Designing a minibinder for a Chloroflexota amino acid-binding protein

The chemical problem at this site was to cover exposed aromatic and aliphatic side chains on a set of β-strands while accommodating the hydroxyls, charges and backbone groups around them. The target was an amino acid-binding protein from a Chloroflexota bacterium, possibly a single domain of it, and the binder was a helical protein of 90 residues.

Target sequence: MIKTTQVTAFLENRPGRLLYLLNVLADARINLIAHNIVDASDFGIVHLLVDDPQRALEVMRDARMTCSSTTVLQVLVPDEPGAFVERVLKPLAAAGINIEYSYAYSGTCSGEARIILKVDDVERGQEVLADLKSA

Starting binder: DRNKRLARTLIAAIKELFSDEDAEVRRKVDEAIEKIEDKMEDDGVSDEEFFKYFEEIKEAMKEIAEELGDEELLENVEYLFEIFLAPLER

All structures and effects on binding described here came from prediction, not from laboratory measurement. The binder initially faced the target mainly with helices 1 and 4. Each step mutated the reference, meaning the best design so far, and was compared with it. Mutated residues always belong to the binder.

Step 1. Tyrosine went in place of Asn76, threonine in place of Tyr79 and leucine in place of Ile83, all on helix 4. Asn76 had grazed the target's Thr66 and Cys67, Tyr79 had rested on Thr66, and Ile83 on Phe10 and Phe43. Predicted binding went down, and the reference stayed. The binder could not be placed reliably, so no mutation could be singled out.

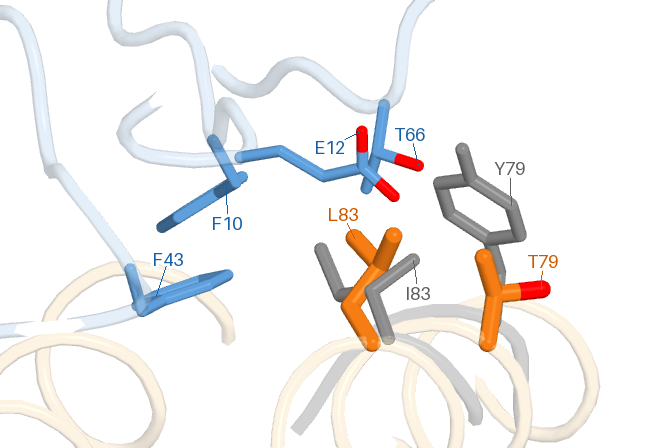
Leucine in place of Ile83 and threonine in place of Tyr79 near the target's Phe10, Phe43 and Thr66, with old side chains gray, new ones orange and target residues blue. Throughout, dashed lines are the polar contacts of just the one model drawn; the description keeps to bonds found in a majority of the models.

Step 2. Aspartate in place of Glu16, on helix 1, came with phenylalanine in place of Tyr79, the neighbor of the target's Thr66. Glu16 had hydrogen-bonded to the target's Gln6, Thr8, Thr70 and Tyr101 and lain against Phe10. The outcome was a predicted loss of binding, with no dependable complex. A shorter carboxylate may have fallen short of those partners, though the lost tyrosine hydroxyl could also have mattered.

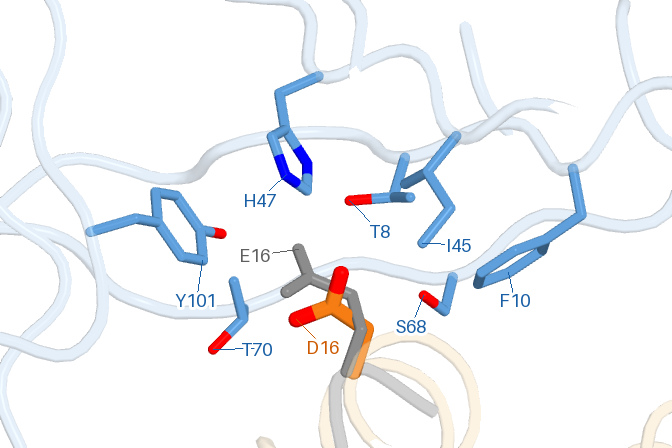
Aspartate in place of Glu16, with the target's Thr8, Phe10, Thr70 and Tyr101.

Step 3. Helix 1 received phenylalanine in place of Leu6, which had leaned on the target's Asp42, and lysine in place of the hydrogen-bonding Glu16. The pair rendered the binder less potent in the prediction and left its position uncertain. Lysine cannot accept hydrogen bonds as a carboxylate does, a plausible but unisolated cause.

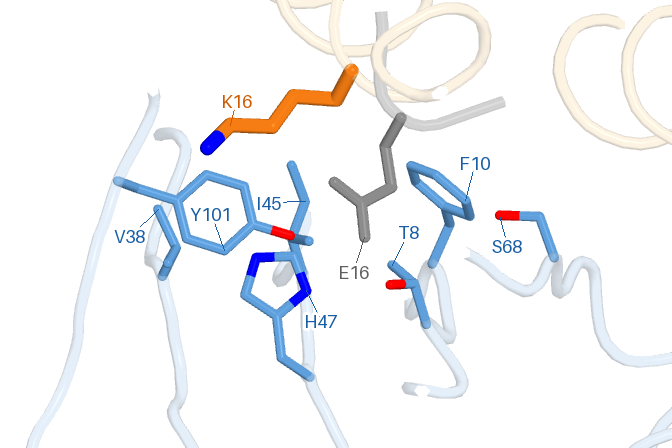
Lysine in place of Glu16, with the target's Thr8, Phe10 and Tyr101.

Step 4. Aspartate went in place of Thr9 on helix 1, and glutamate in place of Asp20 in the following loop. Thr9 had touched the target's Ala40 and Phe43, while Asp20 had met Thr70 and hydrogen-bonded to Thr71. I'd call this pair a predicted loser. No trustworthy arrangement emerged, perhaps because a charge at position 9 was costly against a nonpolar patch.

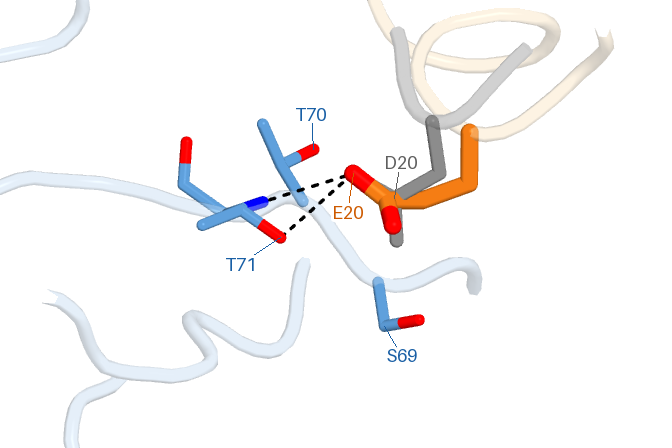
Glutamate in place of Asp20, beside the target's Ser69, Thr70 and Thr71.

Step 5. This step put alanine in place of Leu17, glutamate in place of Ser19 and valine in place of Ile83. Both aliphatic residues had covered the target's Phe10, and Ser19 had hydrogen-bonded to Thr70. The direction of computed binding was downward, without a well-defined complex. Trimming both side chains may have left Phe10 poorly covered, although the added charge was another candidate.

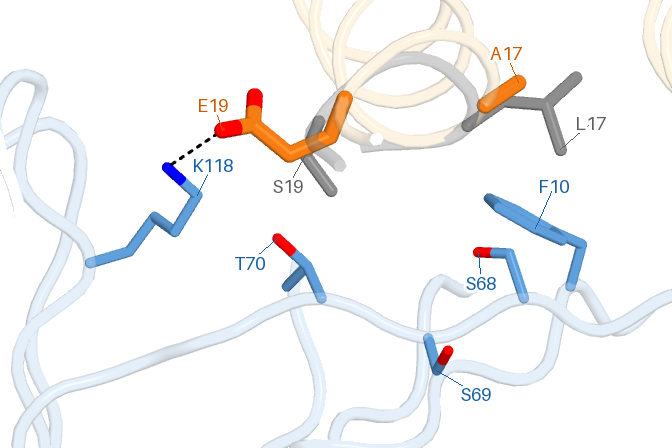
Glutamate in place of Ser19 and alanine in place of Leu17, with the target's Phe10, Thr70 and Lys118.

Step 6. The sole mutation was tryptophan in place of Arg26, which had reached from helix 2 to hydrogen-bond with the backbone of the target's Asp120. The result was a loss of predicted binding, and the docking became unreliable. I would infer that a rigid, bulky ring suited this polar edge less well than a flexible cation.

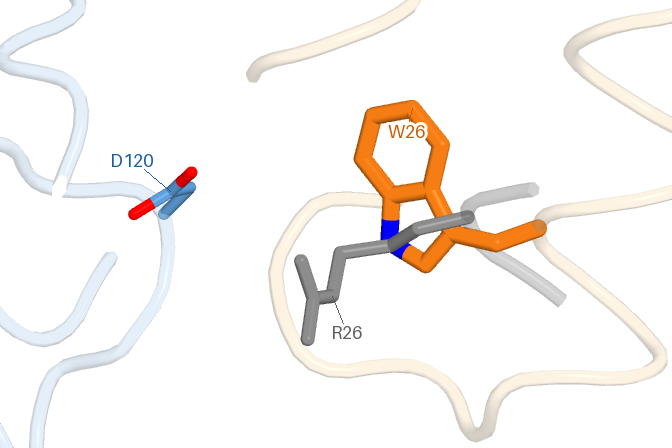
Tryptophan in place of Arg26, near the target's Asp120.

Step 7. Threonine in place of Glu41, on helix 2 and without a steady target partner, accompanied methionine in place of Ile83, which had met the target's Phe10 and Phe43. The modelled binder was about as potent as the reference, which was retained. Met83 covered the same rings, apparently an adequate substitute, while Thr41 found no partner and the binder's Tyr79 slipped off Thr66.

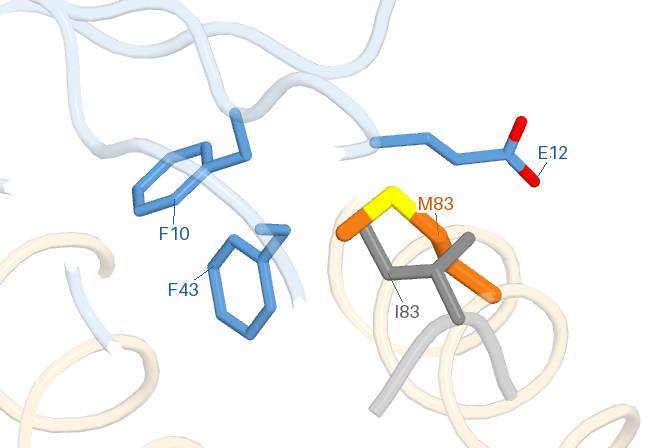
Methionine in place of Ile83, with the target's Phe10, Glu12 and Phe43.

Step 8. Arginine went in place of Glu16, removing the carboxylate by the target's Thr8 and Tyr101, and glutamate in place of Ile83, by Phe10 and Phe43. I'd count the combination a loser for predicted binding, and it gave no credible placement. Charge reversal at 16 might have been responsible, as might an acid at 83 near the target's Glu12.

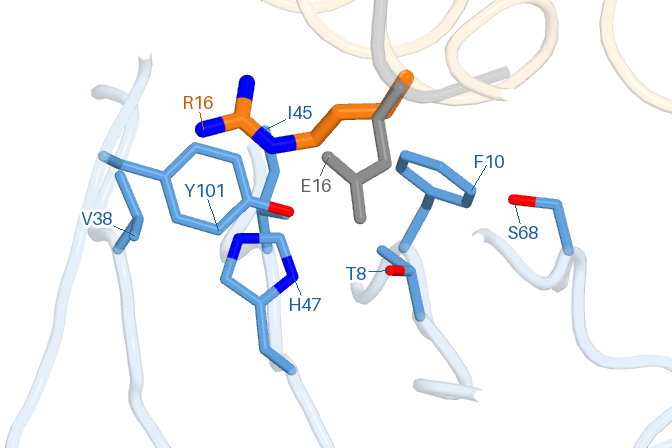
Arginine in place of Glu16, with the target's Thr8, Phe10, His47 and Tyr101.

Step 9. Arginine was tried alone in place of Tyr79, which had rested on the target's Thr66. Predicted binding moved upward, and this design became the reference. Arg79 kept the Thr66 contact, presumably through its aliphatic stem, but brought its charge close to the target's Arg64. The gain belonged to this mutation, yet those contacts did not explain it.

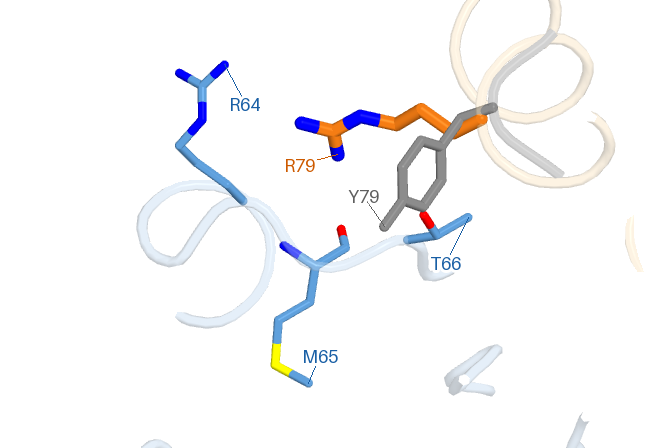
Arginine in place of Tyr79, beside the target's Arg64, Met65 and Thr66.

Step 10. Tyrosine went in place of Leu6, leucine in place of Glu16 and tyrosine in place of Ser19. Leu6 had only brushed the target's Asp42 in this reference, Glu16 had retained its polar network, and Ser19 had bonded to Thr70. The outcome was a large predicted loss, with no settled binding mode. Leucine could make none of the glutamate's side-chain hydrogen bonds, though the added rings may also have interfered.

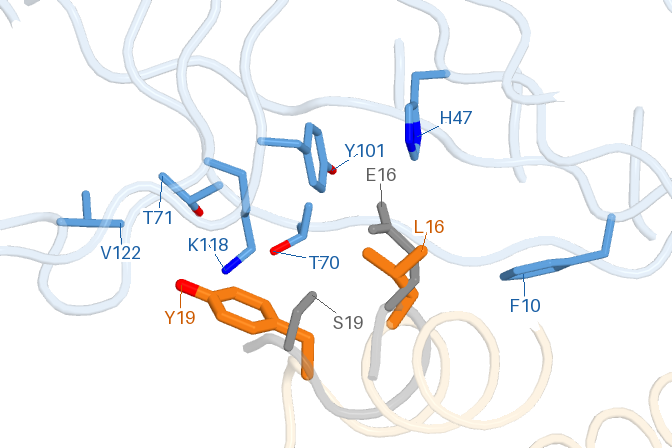
Leucine in place of Glu16 and tyrosine in place of Ser19, with the target's Phe10, Thr70, Tyr101 and Lys118.

Step 11. Helix 1 took phenylalanine in place of Ala12, which had scarcely reached the target's Ile45. This left computed potency about equal and was not kept. The ring lay against the target's Val38, Ile45, His47 and Tyr101. However, the binder's Ala13 lost Ile45, and Glu16 traded its Gln6 hydrogen bond for one to His47 and stopped packing against Thr8. The gains and losses probably cancelled.

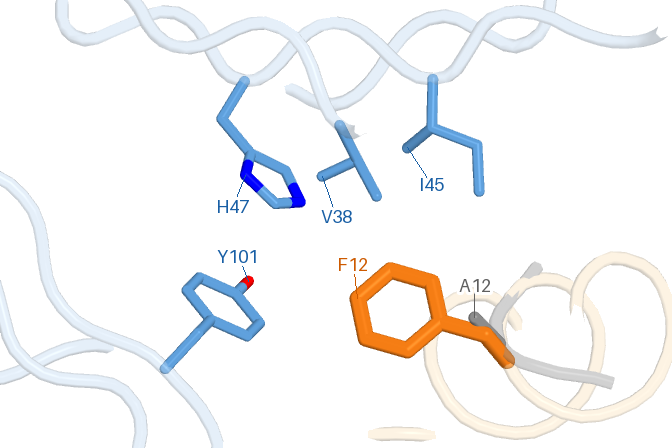
Phenylalanine in place of Ala12, with the target's Val38, Ile45, His47 and Tyr101.

Step 12. Helix 4 received aspartate in place of Glu71, glutamine in place of Ile83 and leucine in place of Pro87. Only Ile83 had held steady contacts, by then with the target's Glu12 and Phe43. I'd call this a big predicted winner, and all three mutations were carried forward. Gln83 preserved that packing and added hydrogen bonds to the target's Thr66 and Phe10 backbone, while Leu87 reached Asp42 and Phe43. Asp71 made no lasting contact. The binder's Asn76 also settled on Thr66, and Ala13 left Phe43. A neutral amide seemed suited to this partly polar spot, and leucine may have both covered Phe43 and steadied the helix, but their shares could not be separated.

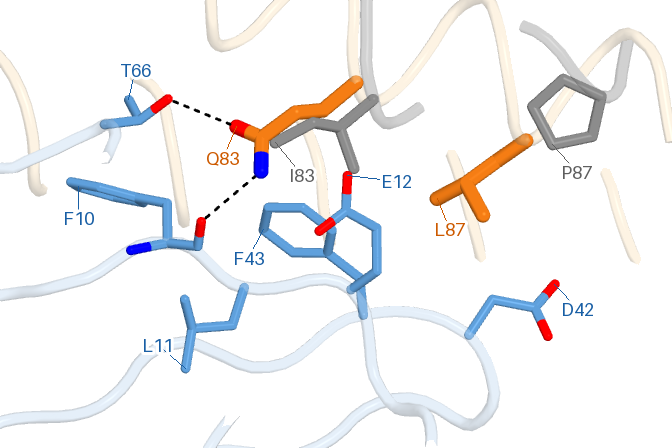
Glutamine in place of Ile83 and leucine in place of Pro87, with the target's Phe10, Asp42, Phe43 and Thr66.

Step 13. Proline went in place of Asp43, a binder loop residue with no regular target contact. Predicted binding moved in neither direction, so the reference stood. Pro43 likewise stayed clear, and losing the salt bridge from the binder's Arg2 to the target's Asp42 carried no evident cost.

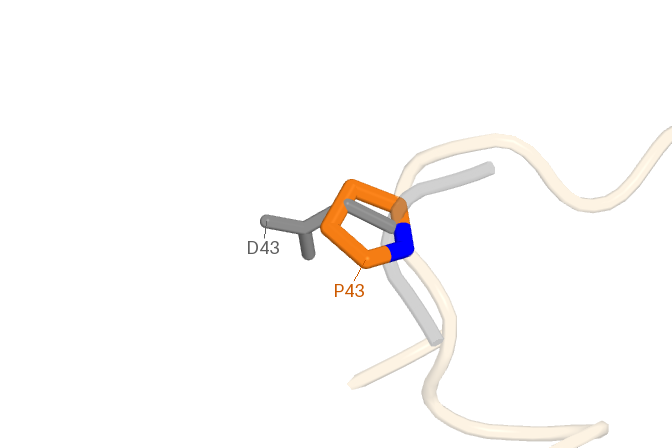
Proline in place of Asp43, with no target residue near enough to draw.

Step 14. Alanine in place of Asp20 was paired with phenylalanine in place of Glu72, on helix 4. Asp20 had touched the target's Ser69 and Thr70 and hydrogen-bonded to Thr71, and Glu72 had formed a salt bridge with Arg61. The outcome was a predicted gain, and both entered the reference. Ala20 kept only Thr70, while Phe72 lay against the target's Arg61 and Cys67. The binder's Glu75 took over the Arg61 salt bridge, and Arg2 lost its own with Asp42. Burying more surface while keeping Arg61 paired may have helped, though neither mutation was tested alone.

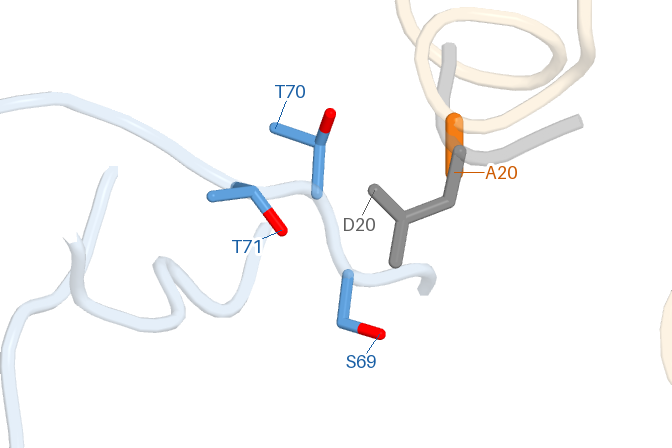
Alanine in place of Asp20, beside the target's Ser69, Thr70 and Thr71.

Step 15. Alanine went in place of Thr9, which had sat on the target's Ala40 and Phe43. On helix 3, arginine went in place of Asp47 and isoleucine in place of Glu66, neither an interface position. The binder came out about equally potent in the model, and nothing was kept. Ala9 only skimmed Phe43, and the other two stayed unengaged. The binder's Arg2 regained the target's Asp42, while Arg26 approached the like-charged Lys118. The threonine's packing appeared dispensable in this combination.

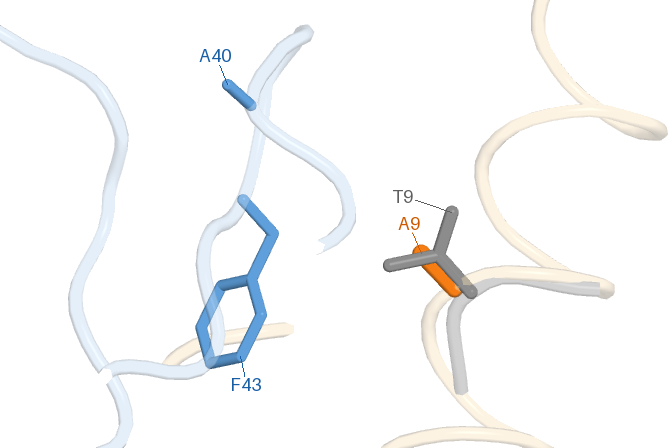
Alanine in place of Thr9, with the target's Ala40 and Phe43.

Step 16. This step put arginine in place of Ala13, phenylalanine in place of Glu16 and asparagine in place of Ser19. Ala13 had touched the target's Phe10, Glu16 had hydrogen-bonded to Thr8 and Tyr101, and Ser19 had skirted Thr70 and Lys118. I'd call it a heavy predicted loser. Arg13 spread over the target's Phe10, Phe43 and Ile45 and bonded to the Phe43 backbone. Phe16 lay among Phe10, Ile45, His47 and Tyr101, its backbone bonding to Ser68, and Asn19 met Thr70. But the carboxylate's bonds were gone, and the binder's Thr9 and Ala20 lost their contacts, suggesting that the added bulk had shifted helix 1.

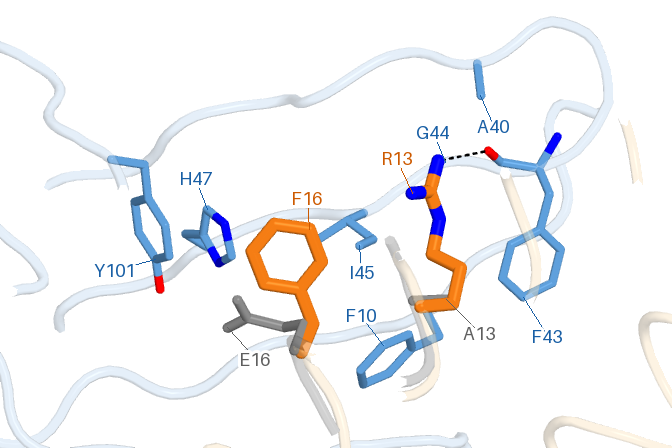
Phenylalanine in place of Glu16 and arginine in place of Ala13, with the target's Phe10, Phe43, Ile45 and Tyr101.

Step 17. Helix 1 took lysine in place of Arg5, which had made glancing contact with the target's Ser41. Predicted binding showed no real shift, and the reference was unchanged. Lysine touched Ser41 just as lightly, as one might expect of a conservative exchange at the rim.

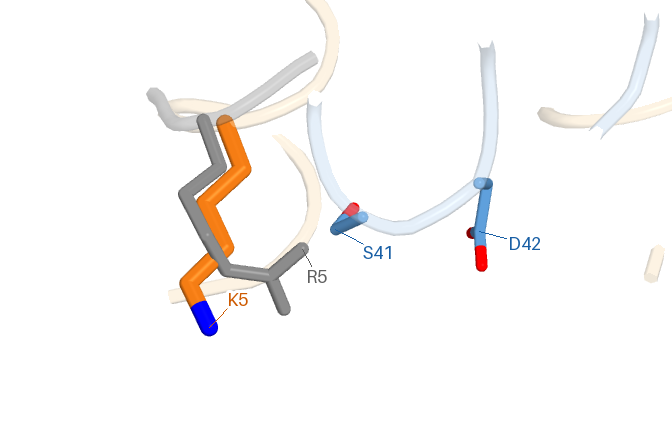
Lysine in place of Arg5, near the target's Ser41 and Asp42.

Step 18. Arginine went in place of Leu80, which had nestled from helix 4 against the target's Phe10, Phe43 and Thr66. The outcome was a large loss of predicted binding, and no convincing complex formed. Most likely the long, charged side chain could not be buried in this hydrophobic center.

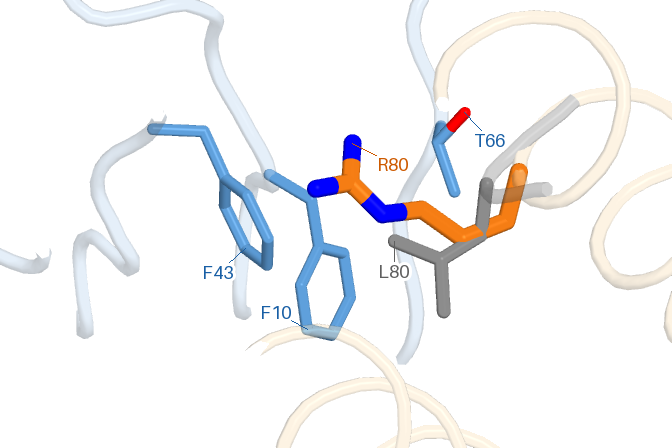
Arginine in place of Leu80, with the target's Phe10, Phe43 and Thr66.

The best design was the one from step 14, carrying Ala20, Asp71, Phe72, Arg79, Gln83 and Leu87. Its predicted binding was far better than the starting design's, and its interface was modelled with confidence.

Final binder: DRNKRLARTLIAAIKELFSAEDAEVRRKVDEAIEKIEDKMEDDGVSDEEFFKYFEEIKEAMKEIAEELGDDFLLENVERLFEQFLALLER

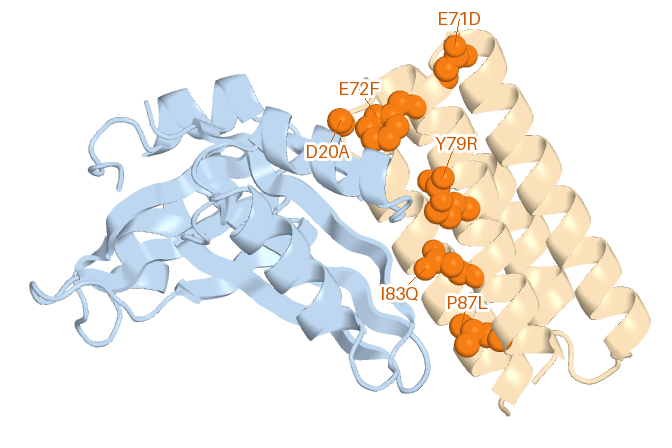
The final complex, with the target pale blue, the binder pale orange and side chains that differ from the start as orange spheres.

The predictions favored nonpolar cover for the target's Phe10 and Phe43, supplied by the binder's Leu80 together with Ala13, Leu17, Phe84 and Leu87. Beside this core, they favored glutamate at binder position 16, hydrogen-bonded to the target's Thr8 and Tyr101. Every design that replaced it fared worse, although each carried other mutations too.

Along helix 4, the preferred side chains combined packing with polar bonds. In the final model, Gln83 bonded to the target's Thr66 and Phe10 backbone, Asn76 to the Cys67 backbone, and Arg79 to the Arg64 backbone while lying along Met65 and Thr66. The binder's Phe72 and Glu75 offered the target's Arg61 an aromatic face and a countercharge.

The clearest things to avoid were arginine at binder position 80 and tryptophan at 26, each harmful on its own in the predictions. Acids at 9 or 83 and bulk at 13 were suspect only as parts of combinations. Extra contact alone, as with Phe12, brought no computed benefit, so the predictions favored additions that left both the aromatic core covered and Glu16's bonds to Thr8 and Tyr101 intact.